# Shaping a minibinder for the Yoonia phage tail assembly chaperone

Our target is TAC, a phage tail assembly chaperone protein from Yoonia.

Target sequence: MISNVEFELNGTVYTMRISTNAQVRYQRAAGETFLTGLAAIEKSPSDTERLRRLVWAALSHIDGLNEDAAGDIMDELGIEAAIGKLSEAVAVAYPKAAADASGNGAGPAKMAPAKQ

Starting binder sequence: SEEEEEEEEEILEEFVDILEEMDDEEAEEILEKLAEILERNPGSKSSKLIEQVLIAAIILLFIRRIRKKKEEKNQ

In silico complex, binder last:
């Protein structure tokens, strides 16, 4: 089950979701996997075409939301904020990886027992 | 199995530690290589681990980018 990341623009709440369908939609539109696109944005965050498509894919579960609408959302939110929300969406979609990425250098010894 | 999941978590933690020591350019190059490996080996047993490593690396670099921007604002 994939959790949503919410943000509000002009009274409208949008939800980002890095679902399997979002990743498939991105791959079909872009010709590269979703994770490849994310890695490329880290290398070149000014790649507006790729970024818009990534943002669109994460929002594509919303009926009627197309790439132009994603671009408008990016304009309102700001490029840096859009990248940040996309990062949050990835983190909630992959909680195991997010825990390792954020908890690495956290405090003292881990609690035993480790479950699940 | 639980043994395999524990080994995968240890490898993931170690890889994240290594990435934290790299500068951003080195880490970004590693991201590209991991993504390439996933494209070559879709659906393999090891692709699950490589995917988790790639995702952790992406999240780590995004957090570092946000932290750097916040620190620049405070100056």
């Amino acid at each position: 089950m994939i959790s949503n990341v919410e943000f509000e623009l002009n009274g409208t709440v949008y939800t980002m979701r890095i679902s399997t369908n979002a990743q498939v939609r991105y791959q079909r539109a872009a010709g590269e996997t979703f994770l490849t696109g994310l890695a490329a944005i880290e290398k070149s965050p000014s790649d507006t075409e790729r970024l818009r498509r990534l943002v669109w894919a994460a929002l594509s579960h919303i009926d009627g939301l197309n790439e132009d609408a994603a671009g408008d959302i990016m304009d309102e939110l700001g490029i840096e904020a859009a990248i940040g929300k996309l990062s949050e969406a990835v983190a909630v979609a992959y909680p195991k990886a997010a825990a390792d990425a954020s908890g690495n250098g956290a405090g003292p010894a881990k609690m035993a027992p480790a479950k699940q | 199995s639980e043994e395999e999941e524990e080994e995968e978590e240890e490898i993931l933690e170690e890889f994240v530690d290594i990435l934290e020591e790299m500068d951003d350019e080195e880490a970004e190059e590693i991201l590209e290589k991991l993504a390439e490996i996933l494209e070559r080996n879709p659906g393999s047993k090891s692709s699950k681990l490589i995917e988790q490593v790639l995702i952790a690396a992406i999240i780590l670099l995004f957090i570092r980018r946000i932290r750097k921007k916040k620190e620049e604002k405070n100056q």

However plausible they look, the structures and binding effects here are all computed, not measured.

## Design 1: Ile55→Val/Ile58→Leu/Ile59→Leu

We begin with Ile55→Val/Ile58→Leu/Ile59→Leu in the binder's third helix, and computed binding goes up. Val55 keeps the old contacts with the target's Leu35, Tyr94 and Ala97. Leu58 adds target Ala39 to its contact with Leu38, while Leu59 stays on Val90, Ala91 and Ala98 and trades Ala101 for Ser87.

Nearby, the binder's Glu51 gains a hydrogen bond to target Tyr94, and its Gln52 gains one to the backbone of Ala97. The reshaped side chains may seat the helix better, though we can't credit any one swap. All three carry forward.

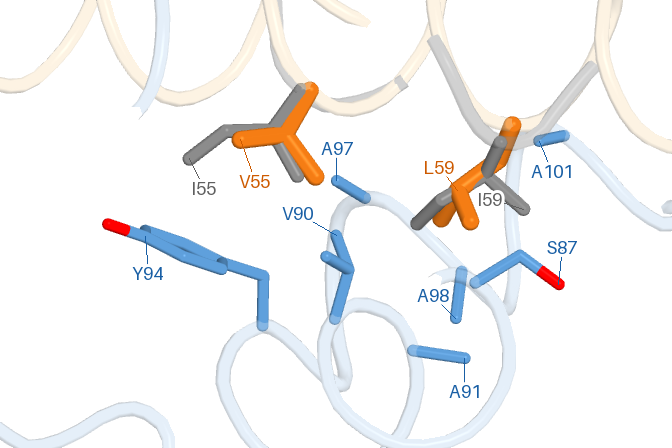
Ile59→Leu and Ile55→Val near target Val90, Ala91, Tyr94 and Ala97, with old side chains in gray, new ones in orange and target residues in blue. These views use one predicted model apiece and draw its polar contacts as dashes; the text follows the consensus of the predictions, so the two can differ.

## Design 2: Leu60→Ile

Next, on the same helix, Leu60→Ile leaves predicted affinity about where it was. Both side chains rest against the target's Ala101, and they are equally large and similarly greasy, so the position of the branch seems to matter little. The best design so far stays as it is.

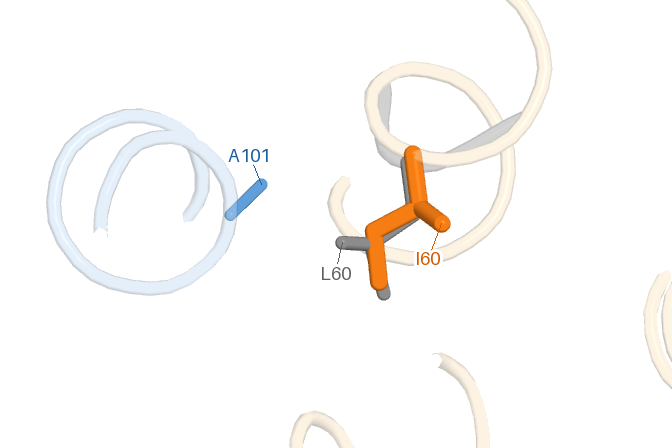
Leu60→Ile beside target Ala101.

## Design 3: Glu13→Lys/Glu28→Arg/Ile63→Gln

Glu13→Lys/Glu28→Arg/Ile63→Gln, one swap in each helix, is predicted to strengthen binding. Look at the charges. The binder's Glu13 sat near the target's Asp100, and its Glu28 near Glu42, negative against negative in both places. Lys13 removes the first mismatch while only grazing the target, and Arg28 turns the second into a salt bridge. Gln63, like the isoleucine before it, hardly reaches target Ala101.

Better charge matching is a likely explanation, although the swaps arrive together. We keep all three.

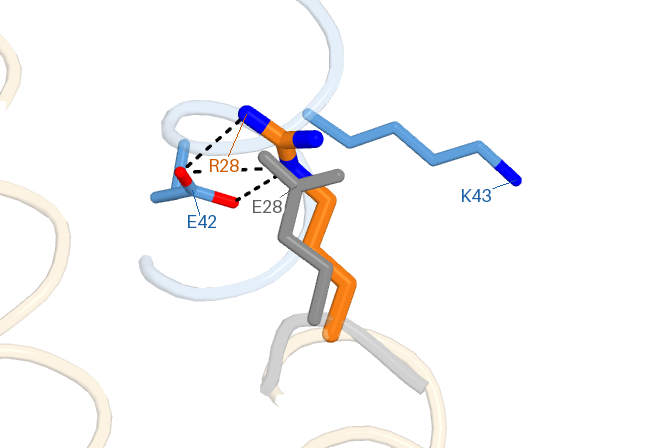
Glu28→Arg with target Glu42 and Lys43.

## Design 4: Glu51→Ile/Ala56→Val/Lys69→His

With Glu51→Ile/Ala56→Val/Lys69→His, all in the third helix, predicted affinity falls. Ile51 still touches the target's Leu35, but loses both the packing and the hydrogen bond that glutamate had with Tyr94. Val56 adds target Ala101 to its contact with Ala97, and His69 stays against Glu80, though histidine is mostly uncharged. Losing Tyr94 may outweigh the extra packing. None of these swaps is kept.

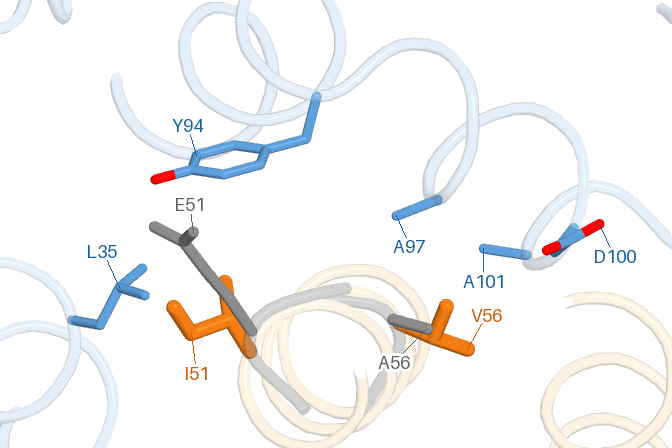
Glu51→Ile and Ala56→Val near target Leu35, Tyr94, Ala97 and Ala101.

## Design 5: Glu51→Tyr/Leu58→Phe

Glu51→Tyr/Leu58→Phe comes out far behind in the prediction. Glu51 had been lying against the target's Leu35 and Tyr94, and Leu58 against Leu38 and Ala39. Now the model can't place the binder reliably, so we have no new contacts to read. The rings may crowd the interface, but that is a guess. We leave both out.

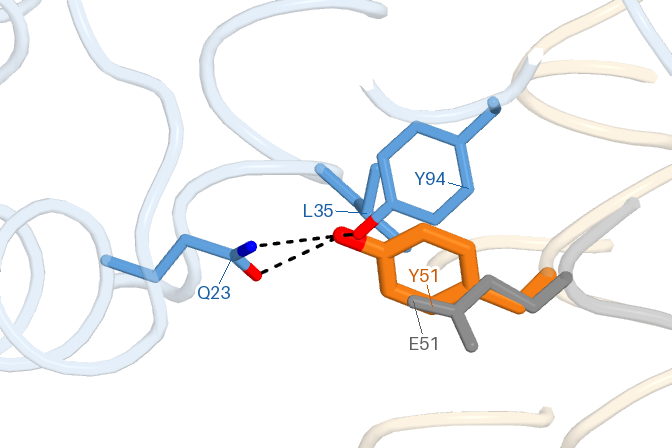
Glu51→Tyr with target Gln23, Leu35 and Tyr94.

## Design 6: Leu31→Met/Leu59→Glu/Leu60→Ser

Now consider Leu31→Met/Leu59→Glu/Leu60→Ser, which is expected to reduce affinity. Met31, in the second helix, keeps the target's Ala39 and reaches Glu42 as well. Glu59 hydrogen-bonds to target Ser87 but gives up the packing on Val90, Ala91 and Ala98, and Ser60 lets go of Ala101. Polar side chains are probably poor partners for this nonpolar stretch, even with a hydrogen bond in return. These swaps are dropped.

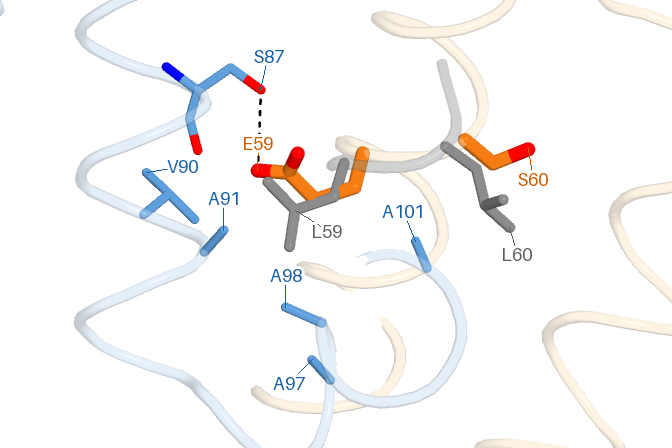
Leu59→Glu and Leu60→Ser near target Ser87, Val90, Ala91, Ala98 and Ala101.

## Design 7: Ala35→Val/Leu60→Ile

Ala35→Val/Leu60→Ile comes out ahead in the prediction. On the binder's second helix, Ala35 only brushed the target's Thr36, whereas valine packs against it. Ile60 holds the same contact with target Ala101 that leucine had. Since that swap made little difference alone in an earlier background, Val35 is the likelier contributor, perhaps by filling a small gap. Both join the best design so far.

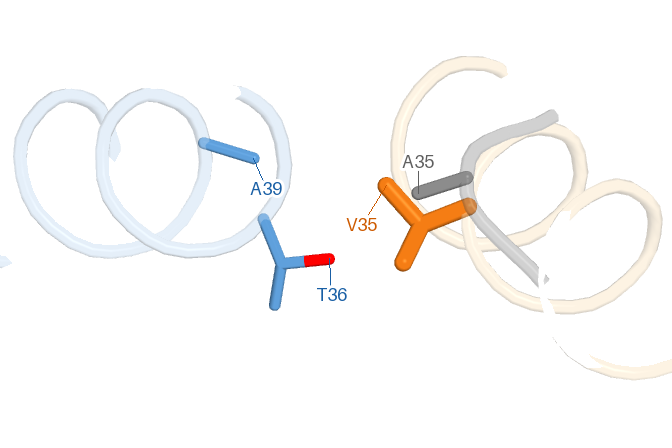
Ala35→Val beside target Thr36 and Ala39.

## Design 8: Arg28→Phe

Make the single swap Arg28→Phe, and computed binding goes down sharply. The ring lies against the target's Glu42 and Lys43, but it cannot replace arginine's salt bridge with Glu42. The binder's Arg65 and Lys69 form new salt bridges, to target Glu42 and Glu80 respectively, and these don't make up the loss. That suggests the charge matters specifically at position 28, so the arginine stays.

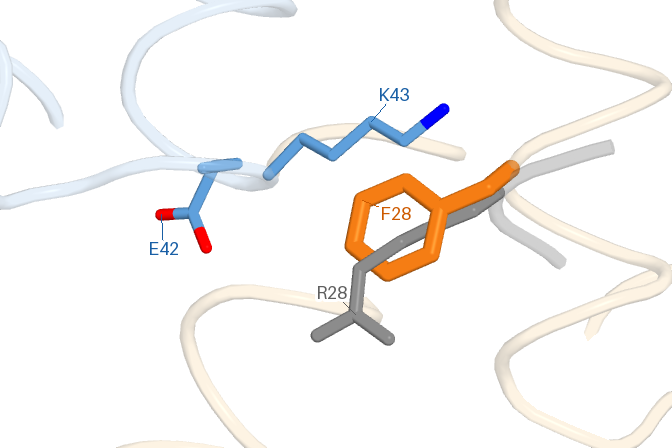
Arg28→Phe with target Glu42 and Lys43.

## Design 9: Val35→Ala/Glu51→Phe/Leu61→Met

Val35→Ala/Glu51→Phe/Leu61→Met is predicted to weaken binding severely. The original side chains met the target at Thr36, at Leu35 and Tyr94, and at Glu42, respectively. No trustworthy arrangement of the complex emerges after the swaps, so contacts can't tell us why. We have shortened a seemingly useful valine and removed a hydrogen-bonding group, and either could contribute. Nothing carries forward.

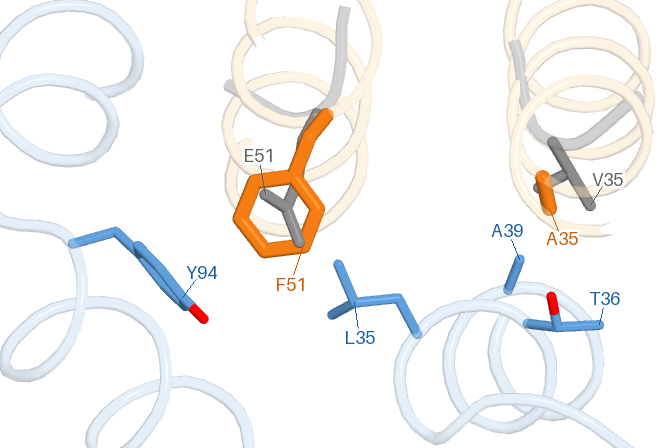
Glu51→Phe and Val35→Ala near target Leu35, Thr36, Ala39 and Tyr94.

## Design 10: Lys13→Glu/Val55→Trp/Lys69→Tyr

For Lys13→Glu/Val55→Trp/Lys69→Tyr, predicted affinity falls steeply. Glu13 puts a negative charge back beside the target's Asp100, and Tyr69 touches Glu80 without lysine's positive charge. Trp55 keeps target Leu35 and Tyr94, reaches Leu38 and Val90, and leaves Ala97.

Meanwhile, the binder's first helix loses Glu9's salt bridge to Lys96 and Leu12's contact with Asp100. Repulsion, the bulky ring, or both may be shifting the binder. We discard the set.

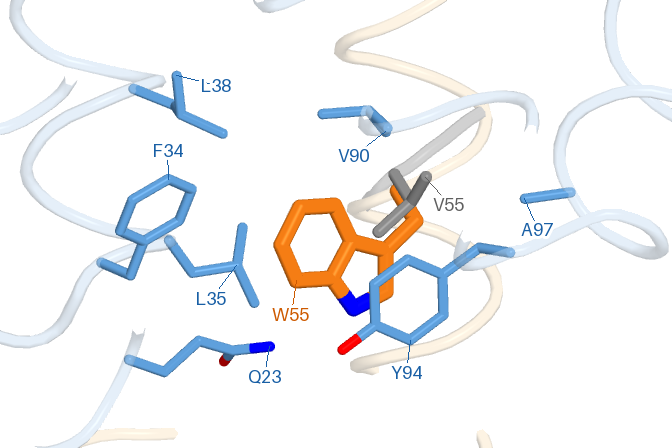
Val55→Trp among target Leu35, Leu38, Val90, Tyr94 and Ala97.

## Design 11: Leu59→Ile/Phe62→Lys

Leu59→Ile/Phe62→Lys is expected to reduce affinity by a wide margin. Phe62 spanned the target's Leu38, Glu42, Ile83 and Ser87, while lysine holds on to Ser87 alone, adding a hydrogen bond there. Ile59 trades target Val90 for Ala101, and the binder's Val55 slips off Leu35. The loss of the ring's broad nonpolar surface is the natural suspect, though it isn't tested separately. Neither swap is kept.

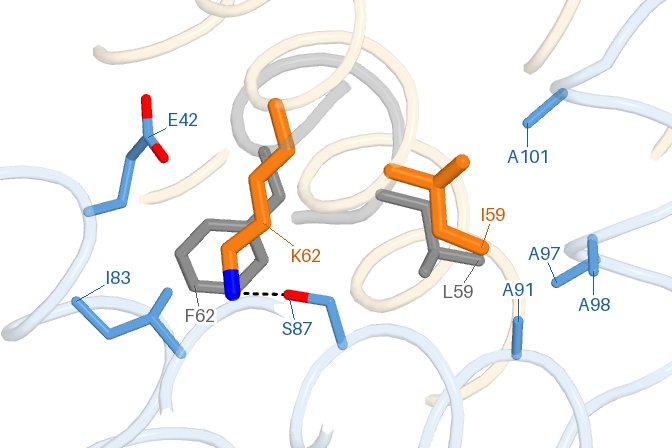
Leu59→Ile and Phe62→Lys near target Glu42, Ile83, Ser87, Ala91 and Ala98.

## Design 12: Arg28→Ala/Leu59→Ala

With Arg28→Ala/Leu59→Ala, computed binding goes far down. The model offers no dependable binding position, so we can reason only from what was removed. A methyl group can't form Arg28's salt bridge with the target's Glu42, and it is unlikely to cover Val90, Ala91 and Ala98 as Leu59 did. The best design so far keeps both larger residues.

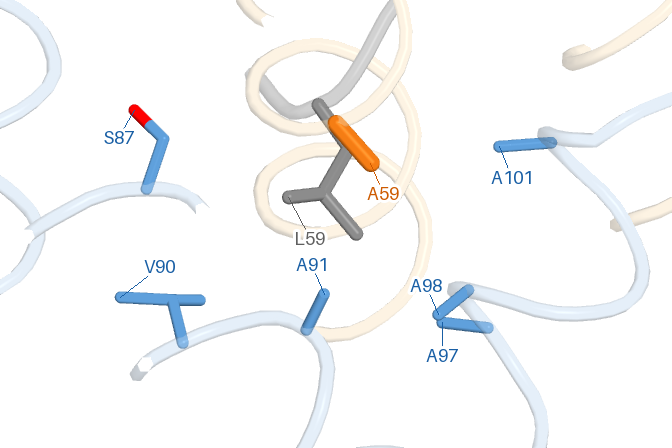
Leu59→Ala near target Val90, Ala91 and Ala98.

## Design 13: Glu39→Arg/Glu51→Tyr

The pair Glu39→Arg/Glu51→Tyr comes out well behind in the prediction. The binder's Glu39, on the second helix, hydrogen-bonded to the target's Thr36, and arginine finds no lasting partner. Tyr51 actually looks comfortable, keeping its predecessor's contacts with target Leu35 and Tyr94 and adding a hydrogen bond to Gln23. However, the binder's Gln52 loses its bond to the Ala97 backbone. The lost hydrogen bonds may contribute, but they don't clearly explain so large a drop. Both glutamates stay.

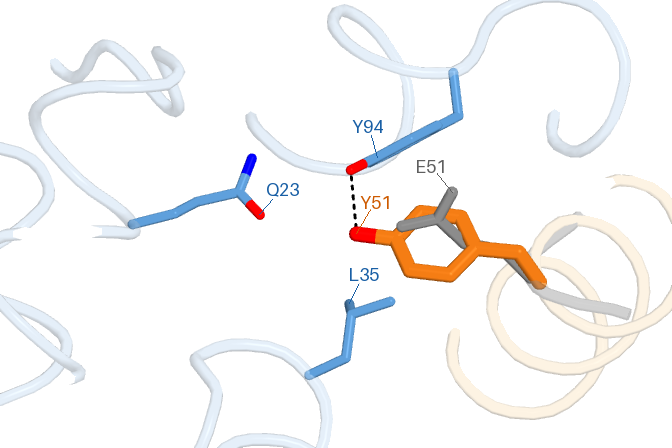
Glu51→Tyr with target Gln23, Leu35 and Tyr94.

## Design 14: Arg28→Val

Arg28→Val, on its own, is predicted to weaken binding greatly. Valine touches the target's Lys43 and no longer reaches Glu42. The binder's Arg65 switches its salt bridge from Glu80 to Glu42, again with no rescue. So a small nonpolar residue fares poorly, just as a large one did, which points to the lost charge pairing. We keep Arg28.

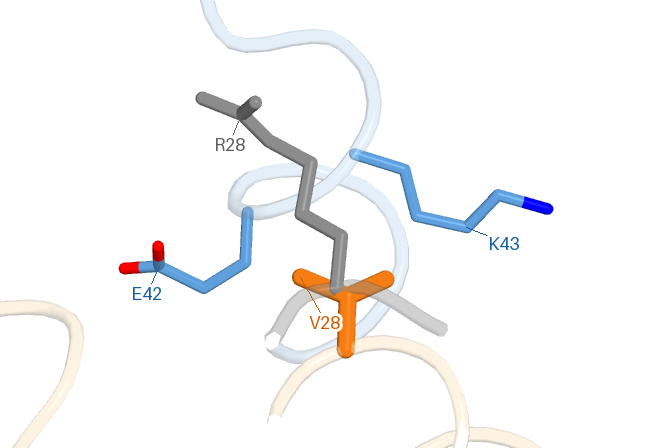
Arg28→Val with target Glu42 and Lys43.

## Design 15: Glu10→Arg/Leu12→Glu/Lys13→Phe

Over on the first helix, Glu10→Arg/Leu12→Glu/Lys13→Phe makes predicted affinity fall. Position 10 has little to do with the target before or after. Leu12 packed against the target's Lys96 and Asp100, and Glu12 gains a salt bridge to the former but brings a like charge close to the latter. Phe13 only skims Asp100, where lysine had packed. The patch probably loses more in packing and charge balance than it gains, and we set these swaps aside.

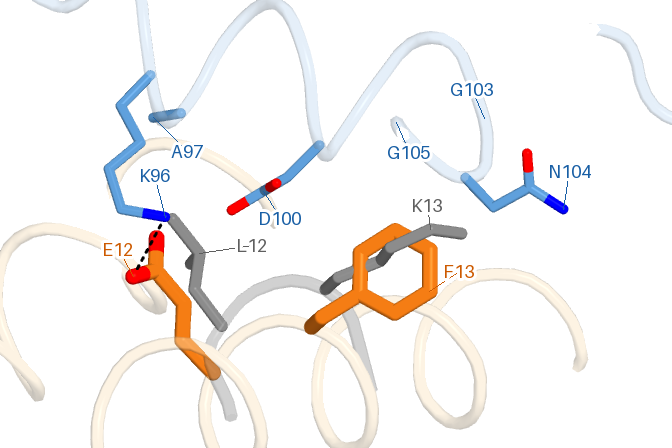
Leu12→Glu and Lys13→Phe near target Lys96, Asp100 and Gly105.

## Design 16: Gln52→Arg

Gln52→Arg, in the third helix, comes out roughly level in the prediction. Arginine gives up glutamine's hydrogen bond to the target's Ala97 backbone, packs on Lys96 and Ala97, and forms a salt bridge with Asp100. But it also sits near the positive charge of Lys96. That residue loses its salt bridge with the binder's Glu9, and the binder's Glu51 loses its hydrogen bond to Tyr94. Gains and losses appear to cancel, and Gln52 remains.

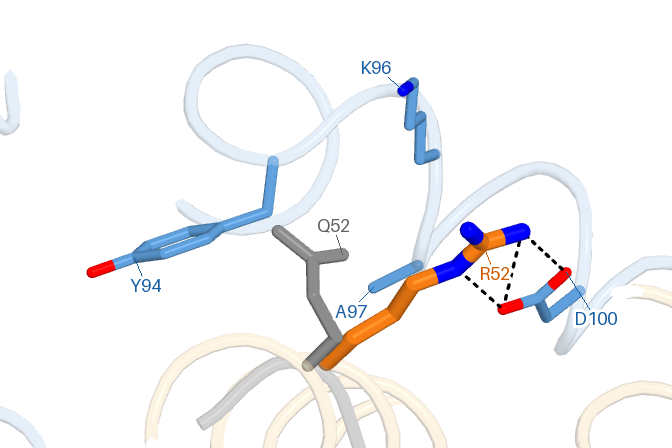
Gln52→Arg among target Tyr94, Lys96, Ala97 and Asp100.

## Design 17: Glu10→Asp/Leu61→Arg/Lys69→Phe

Computed binding goes down with Glu10→Asp/Leu61→Arg/Lys69→Phe. Asp10 makes no stable contact with the target. Arg61 keeps leucine's packing on target Glu42 and adds a salt bridge, while Phe69 sits uncharged against Glu80, and the binder's Leu31 comes off Ala39. Glu42 already has Arg28 as a partner, so another may add little, but the contacts don't settle the cause. These swaps are left out.

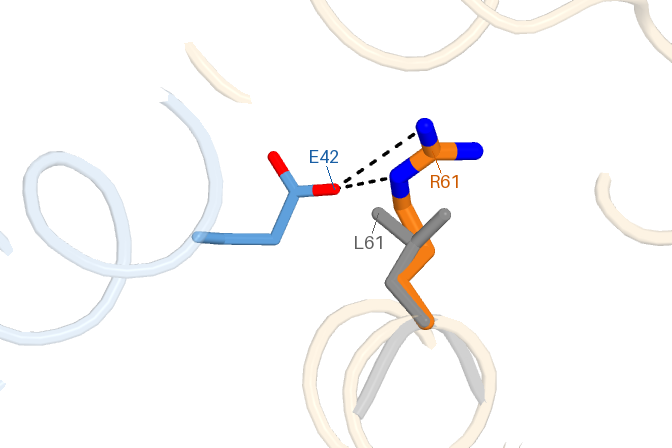
Leu61→Arg beside target Glu42.

## Design 18: Leu31→Val

Leu31→Val, in the second helix, is expected to enhance affinity. Valine touches the target's Ala39 just as leucine did, and the differences appear elsewhere. The binder's Ala56 regains contact with target Ala97, and its Leu58 now reaches Glu42. The shorter side chain may let the third helix settle closer. We keep this swap.

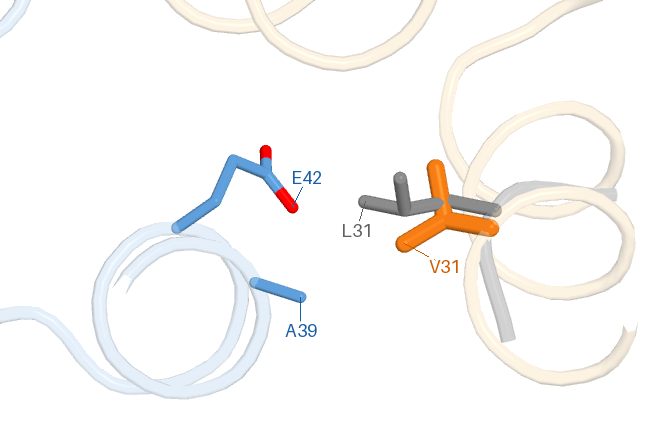
Leu31→Val with target Ala39 and Glu42.

## What this target wants from a binder

Design 18 is the best overall, and it comes out far ahead of the starting binder in the prediction. It carries Glu13→Lys/Glu28→Arg/Leu31→Val/Ala35→Val/Ile55→Val/Ile58→Leu/Ile59→Leu/Leu60→Ile/Ile63→Gln.

Final binder sequence: SEEEEEEEEEILKEFVDILEEMDDEEAREIVEKLVEILERNPGSKSSKLIEQVLVAALLILFQRRIRKKKEEKNQ

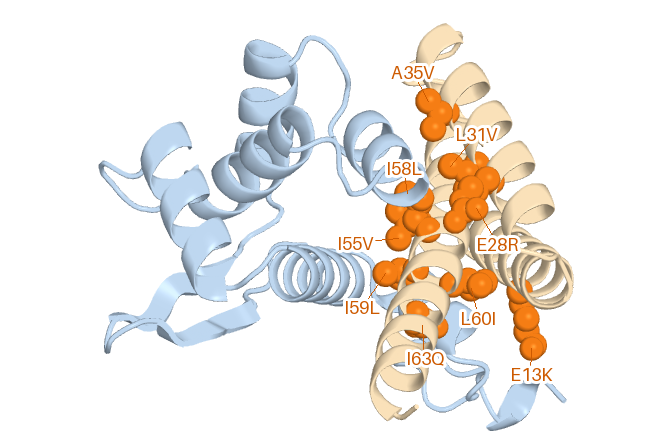
The whole final complex, with the target in pale blue, the binder in pale orange and side chains that differ from the start as orange spheres.

The predictions favor a nonpolar face on the binder's third helix. Val55 lies against the target's Leu35, Tyr94 and Ala97, Leu58 against Leu38 and Ala39, and Leu59 against Val90, Ala91 and Ala98. Phe62 spreads its ring from Leu38 to Ile83 and Ser87, and either leucine or isoleucine serves at position 60. On the second helix, compact valines at 31 and 35 suit the target's Ala39 and Thr36.

Around that face, they favor matched polar partners, most clearly the binder's Arg28 with target Glu42. The best design also keeps Glu9 by target Lys96, Glu39 by Thr36, Glu51 by Tyr94, and Arg65 and Lys69 by Glu80, though none of these is tested alone.

They argue against nonpolar replacements for Arg28. More tentatively, because those swaps came in groups, they disfavor acidic residues near target Asp100, large rings at binder positions 51, 55 and 58, and charged residues at 59 and 62. And a new salt bridge is no guarantee of stronger predicted binding, so always ask what it displaces.